# Fitting an antibody to ribosomal protein eL31

How does an antibody grip a surface where acidic and basic side chains sit close together among small hydrophobic patches? A charge that suits one neighbor can repel the next, and covering a polar group costs energy unless it finds a new partner. This is the problem posed by a site on the large ribosomal subunit protein eL31 of Aeropyrum pernix. Every structure and binding effect described here is computed, not measured.

Target: MPSEGTWVYVVNLRRVYWGRRTRRAIRAVRMVREFVRRHTKADEVVIDNELNNYIWSRSREKPPARVKIIVSIREEEPEEGGERIRKAVVRLAGRKLRPGRYKG

Starting antibody Fv: VH: QVQLQQSGPRLVRPSQTLSLTCAISGDSVSSDDAAWSWIRQSPSRGLEWLGRTYYRSDWYNDYAVSVKSRITVNPDTSRNQFTLQLNSVTPEDTALYYCARHDYDSFGYYFDYWGQGTLVTVSS VL: QSALTQPASVSGSPGQSITISCTGTSSDVGGWNYVSWYQQHPDKAPKVLLYEVSDRPSGVSSRFSGSKSGNTASLTISGLQAEDQADYHCSSYTYDSTYVFGGGTKLTVL

The two are predicted to dock like this:
């Protein structure tokens, strides 16, 4: 896994429809977070408001079936010092971006 | 080539509402690849981002904490423009106000096009 | 009281290199990859020089370079020229999905 960089992914969210209707948007956000954690080995995942708003845009019961995201990975030390952590910050990708690795 | 054209200078009394308009050419205010911000500049505070409007399946806003209780940024799709409304102004709101676009496709979250600026004076 | 700290002024002679610092926190400069630098000449709107810490838009000279270490980003201008005399602003995206700017740095070319 590269140490730092920027990637564009498409996340399939269809499985959120298998659970309770009233929690689908919450699960969709959780699914994005877990997808990023798996693919990037991030210790922390930060979701940007624009992505969150998009997932909730129609209703909490009708999140999009797929979402394109931009993931930026940085390693940093905590404010108090200590072990370095791998942090992923995640935002909504524009429609024109293709999935793949981009410069970090 | 995107251009942002702002309304002209304003003199506003304290406690009144400041309203500014930014007209867009070369892009759409409803583009889902962009967002539209207001930024102001004063000698004492420098540049200060105030808020934005953007379209992602619906319209959304994000606002700076310092002005969140007083600010509204609205799109006007029929005129391809967006507006700033800042309520209850004080002399500390005196500044040069810019509108700006930020571009999602660049990964940078930077302001690639700026309006010419509108001088706003809040004085009794 | 800007959110990001920059030196108020810097100076250099033509041909030299200068560096401008921009210090924030772990929730802005240190947390995001979205640090940008803007050049502003008198009576003009700011113009982007760098984004994503070190990337240059098309048309920006390679004399402008950027880096970041911890909570501090840096803009370096090499081969200083008279037309580089301007104000320089850093900005960062924050964890609250807002933007913050530095107080600005006036560069004087001697």
């Amino acid at each position: 896994m590269p140490s730092e960089g920027t990637w564009v992914y498409v996340v399939n969210l269809r499985r959120v429809y298998w659970g309770r209707r009233t929690r689908r948007a919450i699960r969709a956000v959780r699914m994005v977070r877990e997808f990023v954690r798996r693919h990037t080995k991030a210790d922390e995942v930060v979701i940007d408001n624009e992505l969150n708003n998009y997932i909730w845009s129609r209703s909490r019961e009708k999140p999009p079936a797929r979402v394109k995201i931009i993931v930026s990975i940085r390693e940093e030390e905590p404010e108090e010092g200590g072990e370095r952590i791998r942090k992923a910050v995640v935002r909504l990708a524009g429609r024109k971006l293709r999935p793949g690795r981009y410069k970090g | 080539q995107v251009q942002l054209q702002q309304s002209g200078p304003r003199l506003v009394r304290p406690s009144q509402t400041l309203s500014l308009t930014c007209a867009i050419s070369g892009d759409s205010v409803s583009s889902d690849d962009a967002a539209w911000s207001w930024i102001r500049q004063s000698p004492s505070r420098g540049l200060e981002w105030l808020g934005r409007t953007y379209y992602r399946s619906d319209w959304y806003n994000d606002y700076a904490v310092s002005v969140k209780s007083r600010i509204t940024v609205n799109p006007d799709t029929s005129r391809n423009q967006f507006t700033l409304q800042l309520n209850s102004v004080t002399p500390e709101d005196t500044a040069l106000y810019y509108c700006a676009r930020h571009d999602y496709d660049s990964f940078g979250y930077y302001f690639d096009y700026w309006g010419q600026g509108t001088l706003v004076t809040v004085s009794s | 009281q800007s959110a990001l700290t920059q030196p108020a002024s810097v100076s250099g002679s033509p041909g030299q290199s200068i560096t401008i610092s921009c210090t924030g926190t772990s929730s802005d400069v240190g947390g995001w990859n979205y640090v940008s630098w803007y050049q502003q000449h008198p009576d003009k709107a700011p113009k982007v020089l760098l984004y994503e810490v070190s990337d240059r838009p098309s048309g920006v000279s390679s004399r402008f370079s950027g880096s970041k270490s911890g909570n501090t980003a840096s803009l370096t201008i090499s081969g200083l020229q008279a037309e580089d005399q301007a104000d320089y602003h850093c900005s960062s995206y924050t964890y609250d999905s807002t933007y913050v700017f530095g107080g600005g740095t006036k560069l004087t070319v001697l």

H: and L: mark the antibody's heavy and light chains, and unprefixed residues belong to the target. Numbering runs sequentially along each chain. Each variant is built on, and compared with, the best design so far, called the reference.

## H:D33S, H:S106Y and L:D55N

What comes of removing two acids and adding a ring to CDR-H3?

Prediction: Binding is about the same. H:Tyr106 rests against Lys96, where serine has no lasting contact. However, H:Ser33 loses the aspartate's hydrogen bond to the Arg95 backbone, and L:Asn55 gives up a salt bridge to Lys103. Gains and losses may cancel.

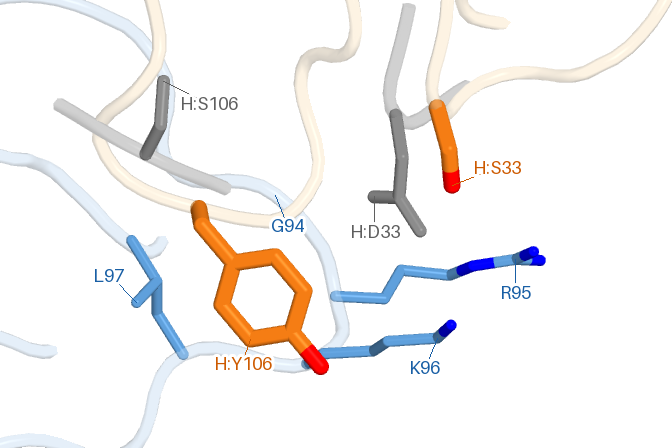
H:D33S and H:S106Y near Arg95 and Lys96, with old side chains gray, new ones orange and target residues blue. Only one of the repeated predictions is pictured each time, with dashes for its possible hydrogen bonds; the discussion ignores those that don't recur across predictions.

## H:D33S, L:D55N and L:Y99W

What if the same acids go while a CDR-L3 ring grows?

Prediction: Little change is expected. The links those acids make to Arg95 and Lys103 disappear again, and neither ring at L:99 holds on to the target. The antibody shifts, losing hydrogen bonds to Asn53 while gaining contacts with Leu97 and Lys87.

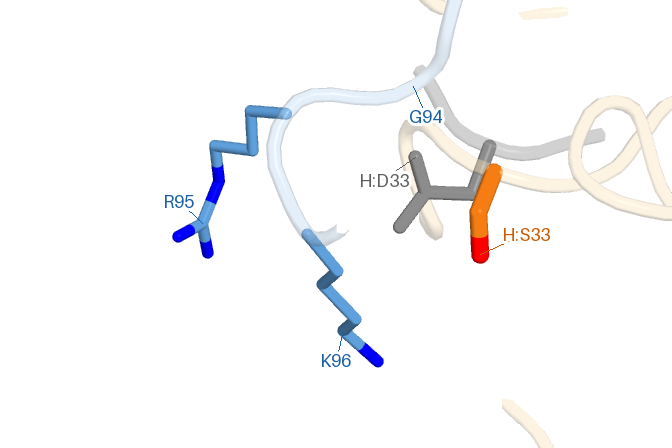
H:D33S beside Gly94, Arg95 and Lys96.

## L:E52Y and L:D55N

Does CDR-L2 need these negative charges?

Prediction: Replacing both leaves modelled binding level. L:Glu52 only grazes Thr6 and Lys103, whereas tyrosine lies against Thr6 and hydrogen-bonds to it. The salt bridge from L:Asp55 to Lys103 is lost.

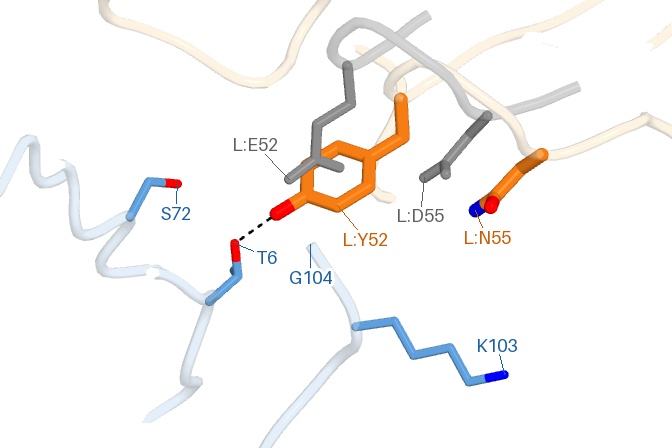
L:E52Y and L:D55N with Thr6, Ser72 and Lys103.

## L:E52Y

How does the tyrosine fare alone?

Prediction: It is expected neither to help nor to hurt. L:Tyr52 again turns a glancing contact into a hydrogen bond with Thr6, which appears insufficient by itself. The starting design remains the reference.

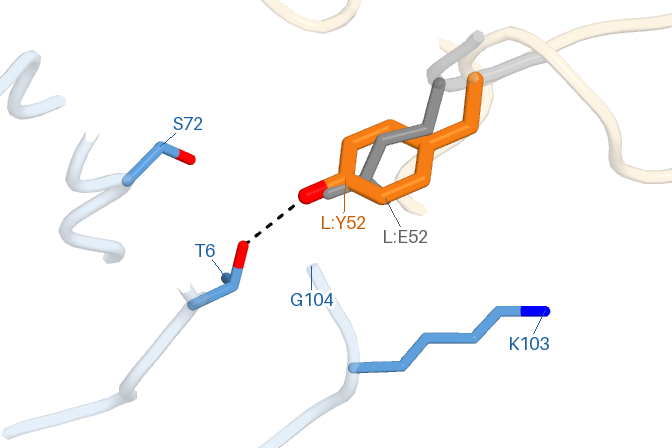
L:E52Y near Thr6, Ser72 and Lys103.

## L:E52Y, L:D55N and L:Y99W

What do these three light-chain replacements do together?

Prediction: They make a better predicted binder, which becomes the reference. L:Tyr52 now hydrogen-bonds to both Thr6 and Ser72 and touches Gly104, while L:Asn55 forgoes the Lys103 salt bridge. Tyrosine's reach and hydroxyl plausibly suit these small polar residues.

Only L:Y99W separates this variant from the neutral CDR-L2 pair, yet the tryptophan makes no lasting target contact and brings no gain in its earlier combination. It may act indirectly, by adjusting how the loops sit.

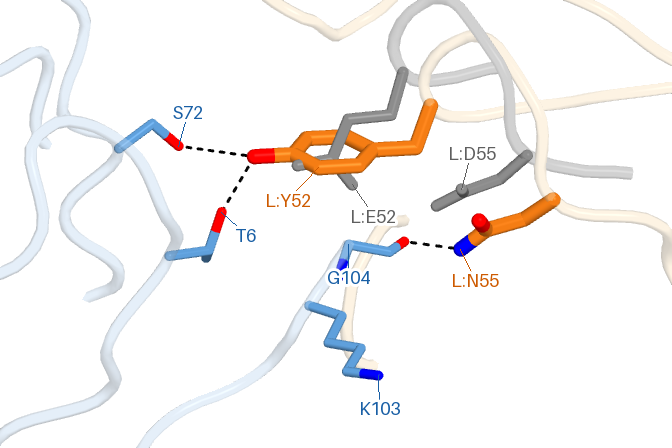
L:E52Y and L:D55N among Thr6, Ser72, Lys103 and Gly104.

## H:D33S, L:N33D and L:S36T

What if CDR-H1 loses an acid while CDR-L1 gains an acid and a threonine?

Prediction: The set is predicted to strengthen binding, and all three replacements carry forward. L:Asp33 forms a salt bridge with Arg74, which the reference's asparagine leaves unengaged. H:Ser33 abandons what is by now a salt bridge to Arg95, and L:36 stays out of contact. The Arg74 pairing is the likeliest cause, though no variant isolates it.

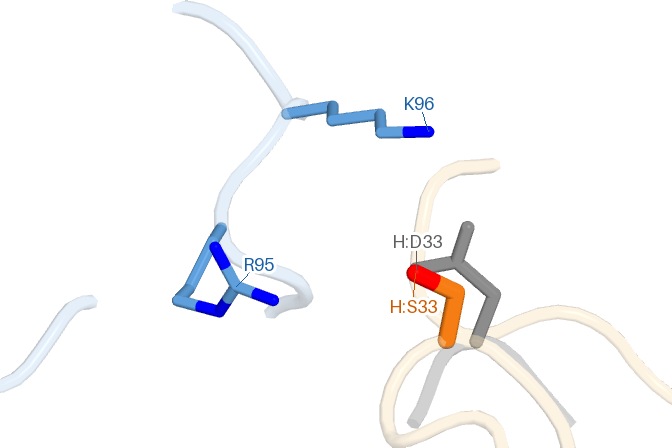
H:D33S next to Arg95 and Lys96.

## H:R56Y, H:D58K and L:D96S

How does the site respond to altered charges in CDR-H2 and CDR-L3?

Prediction: The combination is expected to hurt slightly and is dropped. H:Tyr56 keeps the arginine's packing against Tyr54 and Leu92 and also reaches Arg95 and the Ala93 backbone. H:Lys58 gains a hydrogen bond to the Ser57 backbone, while L:96 remains marginal. Nearby, H:Tyr54 loses its packing against Glu50 and H:Tyr60 its bond to the Asn53 backbone, which may outweigh the gains.

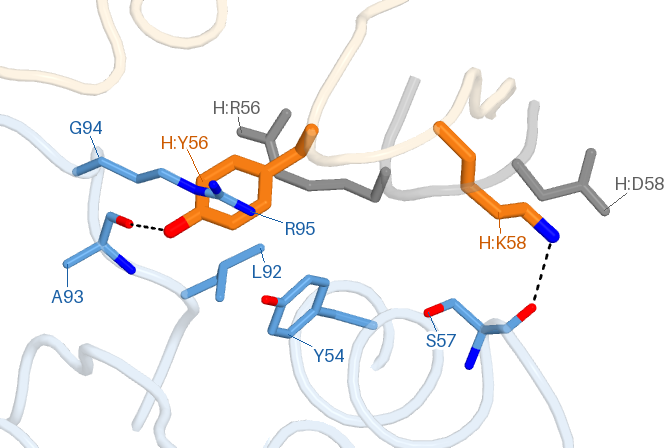
H:R56Y and H:D58K with Tyr54, Ser57, Leu92 and Ala93.

## L:T36L and L:D96S

Does it matter if CDR-L1 gains bulk and CDR-L3 loses a charge?

Prediction: Computed binding hardly moves, so the reference stands. Neither threonine nor leucine at L:36 engages the target, and both aspartate and serine at L:96 merely brush Asn49.

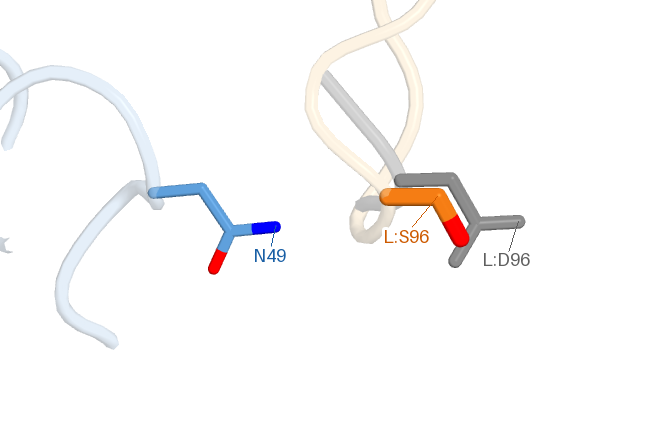
L:D96S beside Asn49.

## H:D58K, L:Y34F and L:D96S

What happens when a tyrosine hydroxyl goes along with two acids?

Prediction: This is a poorer predicted binder and is set aside. L:Phe34 still lies against Arg91 but cannot make the tyrosine's hydrogen bond to it. The other two positions only skim the target, before and after. The missing hydroxyl is therefore the main suspect, although contacts elsewhere with Asp48, Ser72 and Leu92 also lapse.

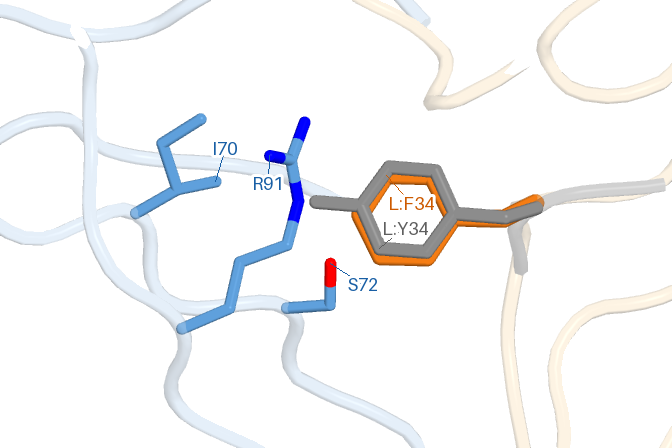
L:Y34F near Ile70, Ser72 and Arg91.

## H:D58K, H:R101K, H:H102Q, H:Y109W and L:D96Q

What does a broader change centered on CDR-H3 bring?

Prediction: It is expected to help, and all five replacements enter the reference. H:Trp109 keeps the tyrosine's packing against Arg91 but loses its hydrogen bond to Glu50. The other four positions have little or no target contact in either form, and H:Arg56 takes over the Glu50 salt bridge from H:Arg52. A broader ring may cover arginine better, but the contacts do not clearly explain the gain.

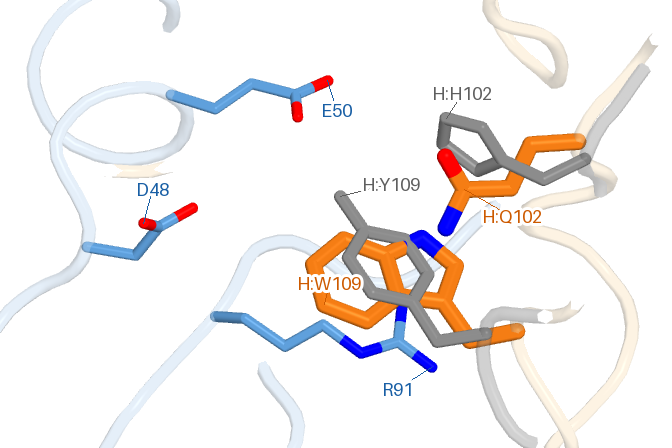
H:Y109W and H:H102Q with Asp48, Glu50 and Arg91.

## H:S31E and L:Q96S

What follows from a new CDR-H1 acid and a smaller CDR-L3 residue?

Prediction: Binding is essentially unchanged, and neither replacement is kept. H:Glu31 forms a salt bridge to Arg95 where serine has no partner, while L:96 stays clear of the target. The new pair may barely repay the cost of shedding water.

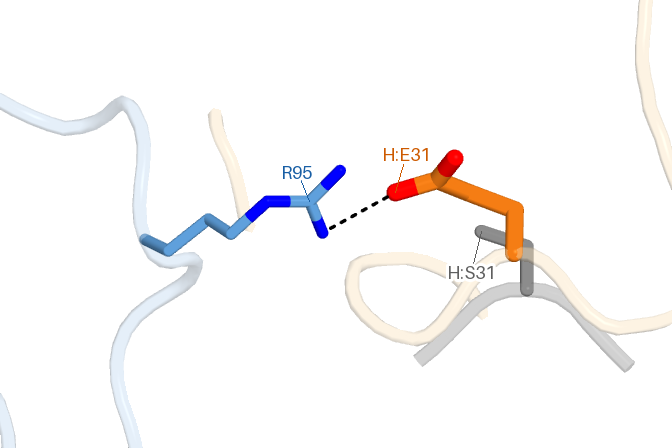
H:S31E beside Arg95.

## L:Y93N

Can a small amide stand in for a CDR-L3 tyrosine?

Prediction: This single replacement is predicted to weaken binding greatly, and the tyrosine stays. L:Tyr93 both covers Asp48 and hydrogen-bonds to it, whereas asparagine does neither and only grazes Arg91. H:Trp109 also comes away from Arg91, and H:Phe107 from Thr6, suggesting that the ring supports CDR-H3 as well.

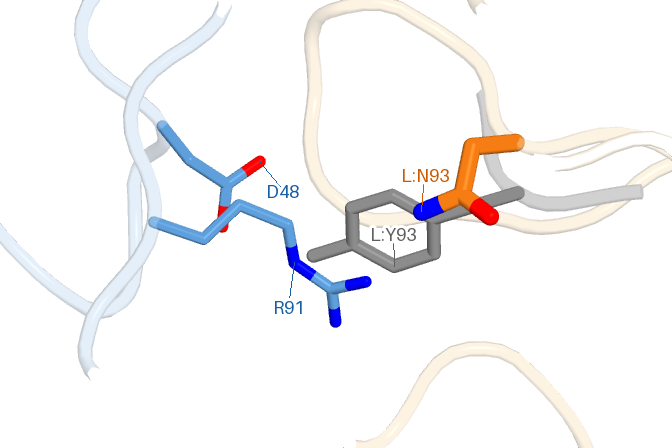
L:Y93N with Asp48 and Arg91.

## H:S57D and L:Q96S

What if an acid goes into CDR-H2, again with serine at L:96?

Prediction: The result is a slightly poorer predicted binder, so the reference holds. H:Ser57 sits against the target's Ser57 and hydrogen-bonds to it, while aspartate trades this for a salt bridge to Arg58. L:Ser96 adds only a faint contact with Asn49. The snug neutral pairing may be worth more than the charged one.

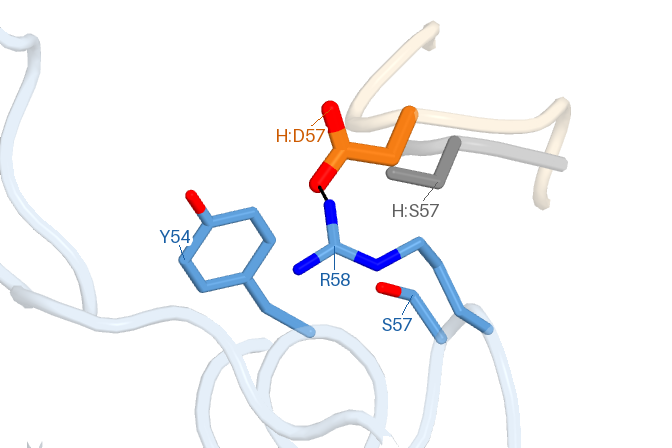
H:S57D near the target's Tyr54, Ser57 and Arg58.

## H:Y104E and H:D105W

Can the aromatic and acidic positions in CDR-H3 trade places?

Prediction: The swap is expected to hurt and is not retained. H:Tyr104 packs against Glu50 and hydrogen-bonds to it. Glutamate instead puts a negative charge beside that acid, despite gaining a salt bridge to Arg91. H:Trp105 still touches Gly94 and Lys96 but lacks the aspartate's hydrogen bonds to the Arg95 and Lys96 backbone. L:Tyr34 also loses its bond to Arg91. Either replacement could be responsible.

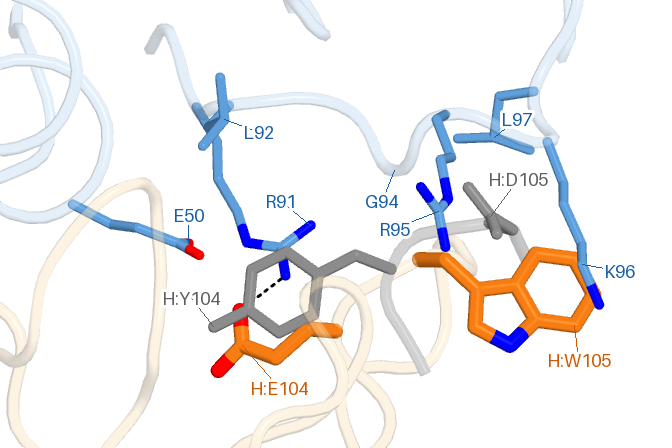
H:Y104E and H:D105W among Glu50, Arg91, Gly94, Arg95 and Lys96.

## The final design

The best design carries H:D33S, H:D58K, H:R101K, H:H102Q, H:Y109W, L:N33D, L:S36T, L:E52Y, L:D55N, L:D96Q and L:Y99W. It is a far better predicted binder than the start, with moderate confidence in its modelled interface.

Final Fv: VH: QVQLQQSGPRLVRPSQTLSLTCAISGDSVSSDSAAWSWIRQSPSRGLEWLGRTYYRSKWYNDYAVSVKSRITVNPDTSRNQFTLQLNSVTPEDTALYYCAKQDYDSFGWYFDYWGQGTLVTVSS VL: QSALTQPASVSGSPGQSITISCTGTSSDVGGWDYVTWYQQHPDKAPKVLLYYVSNRPSGVSSRFSGSKSGNTASLTISGLQAEDQADYHCSSYTYQSTWVFGGGTKLTVL

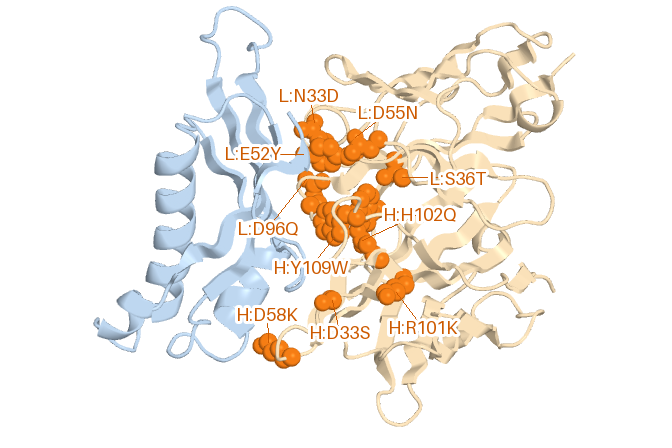
The final complex, with the target pale blue, the antibody pale orange and side chains that differ from the start as orange spheres.

## What eL31 wants from a binder

The predictions favor aromatic side chains that can also hydrogen-bond, gathered around Asp48, Glu50 and Arg91. L:Tyr93 on Asp48 has the clearest support. Evidence for L:Tyr34 and H:Trp109 on Arg91, and for H:Tyr104 on Glu50, comes from grouped replacements.

Around that center, the favored combinations place L:Asp33 against Arg74, L:Tyr52 at Thr6 and Ser72, H:Asp105 along the Arg95 and Lys96 backbone, H:Arg56 by Glu50, and a small, neutral H:Ser57 against the target's Ser57.

The predictions argue against shrinking the central tyrosines, stripping their hydroxyls or putting an acid beside Glu50. An added salt bridge is no assurance of a predicted gain, especially when it displaces existing packing and hydrogen bonds.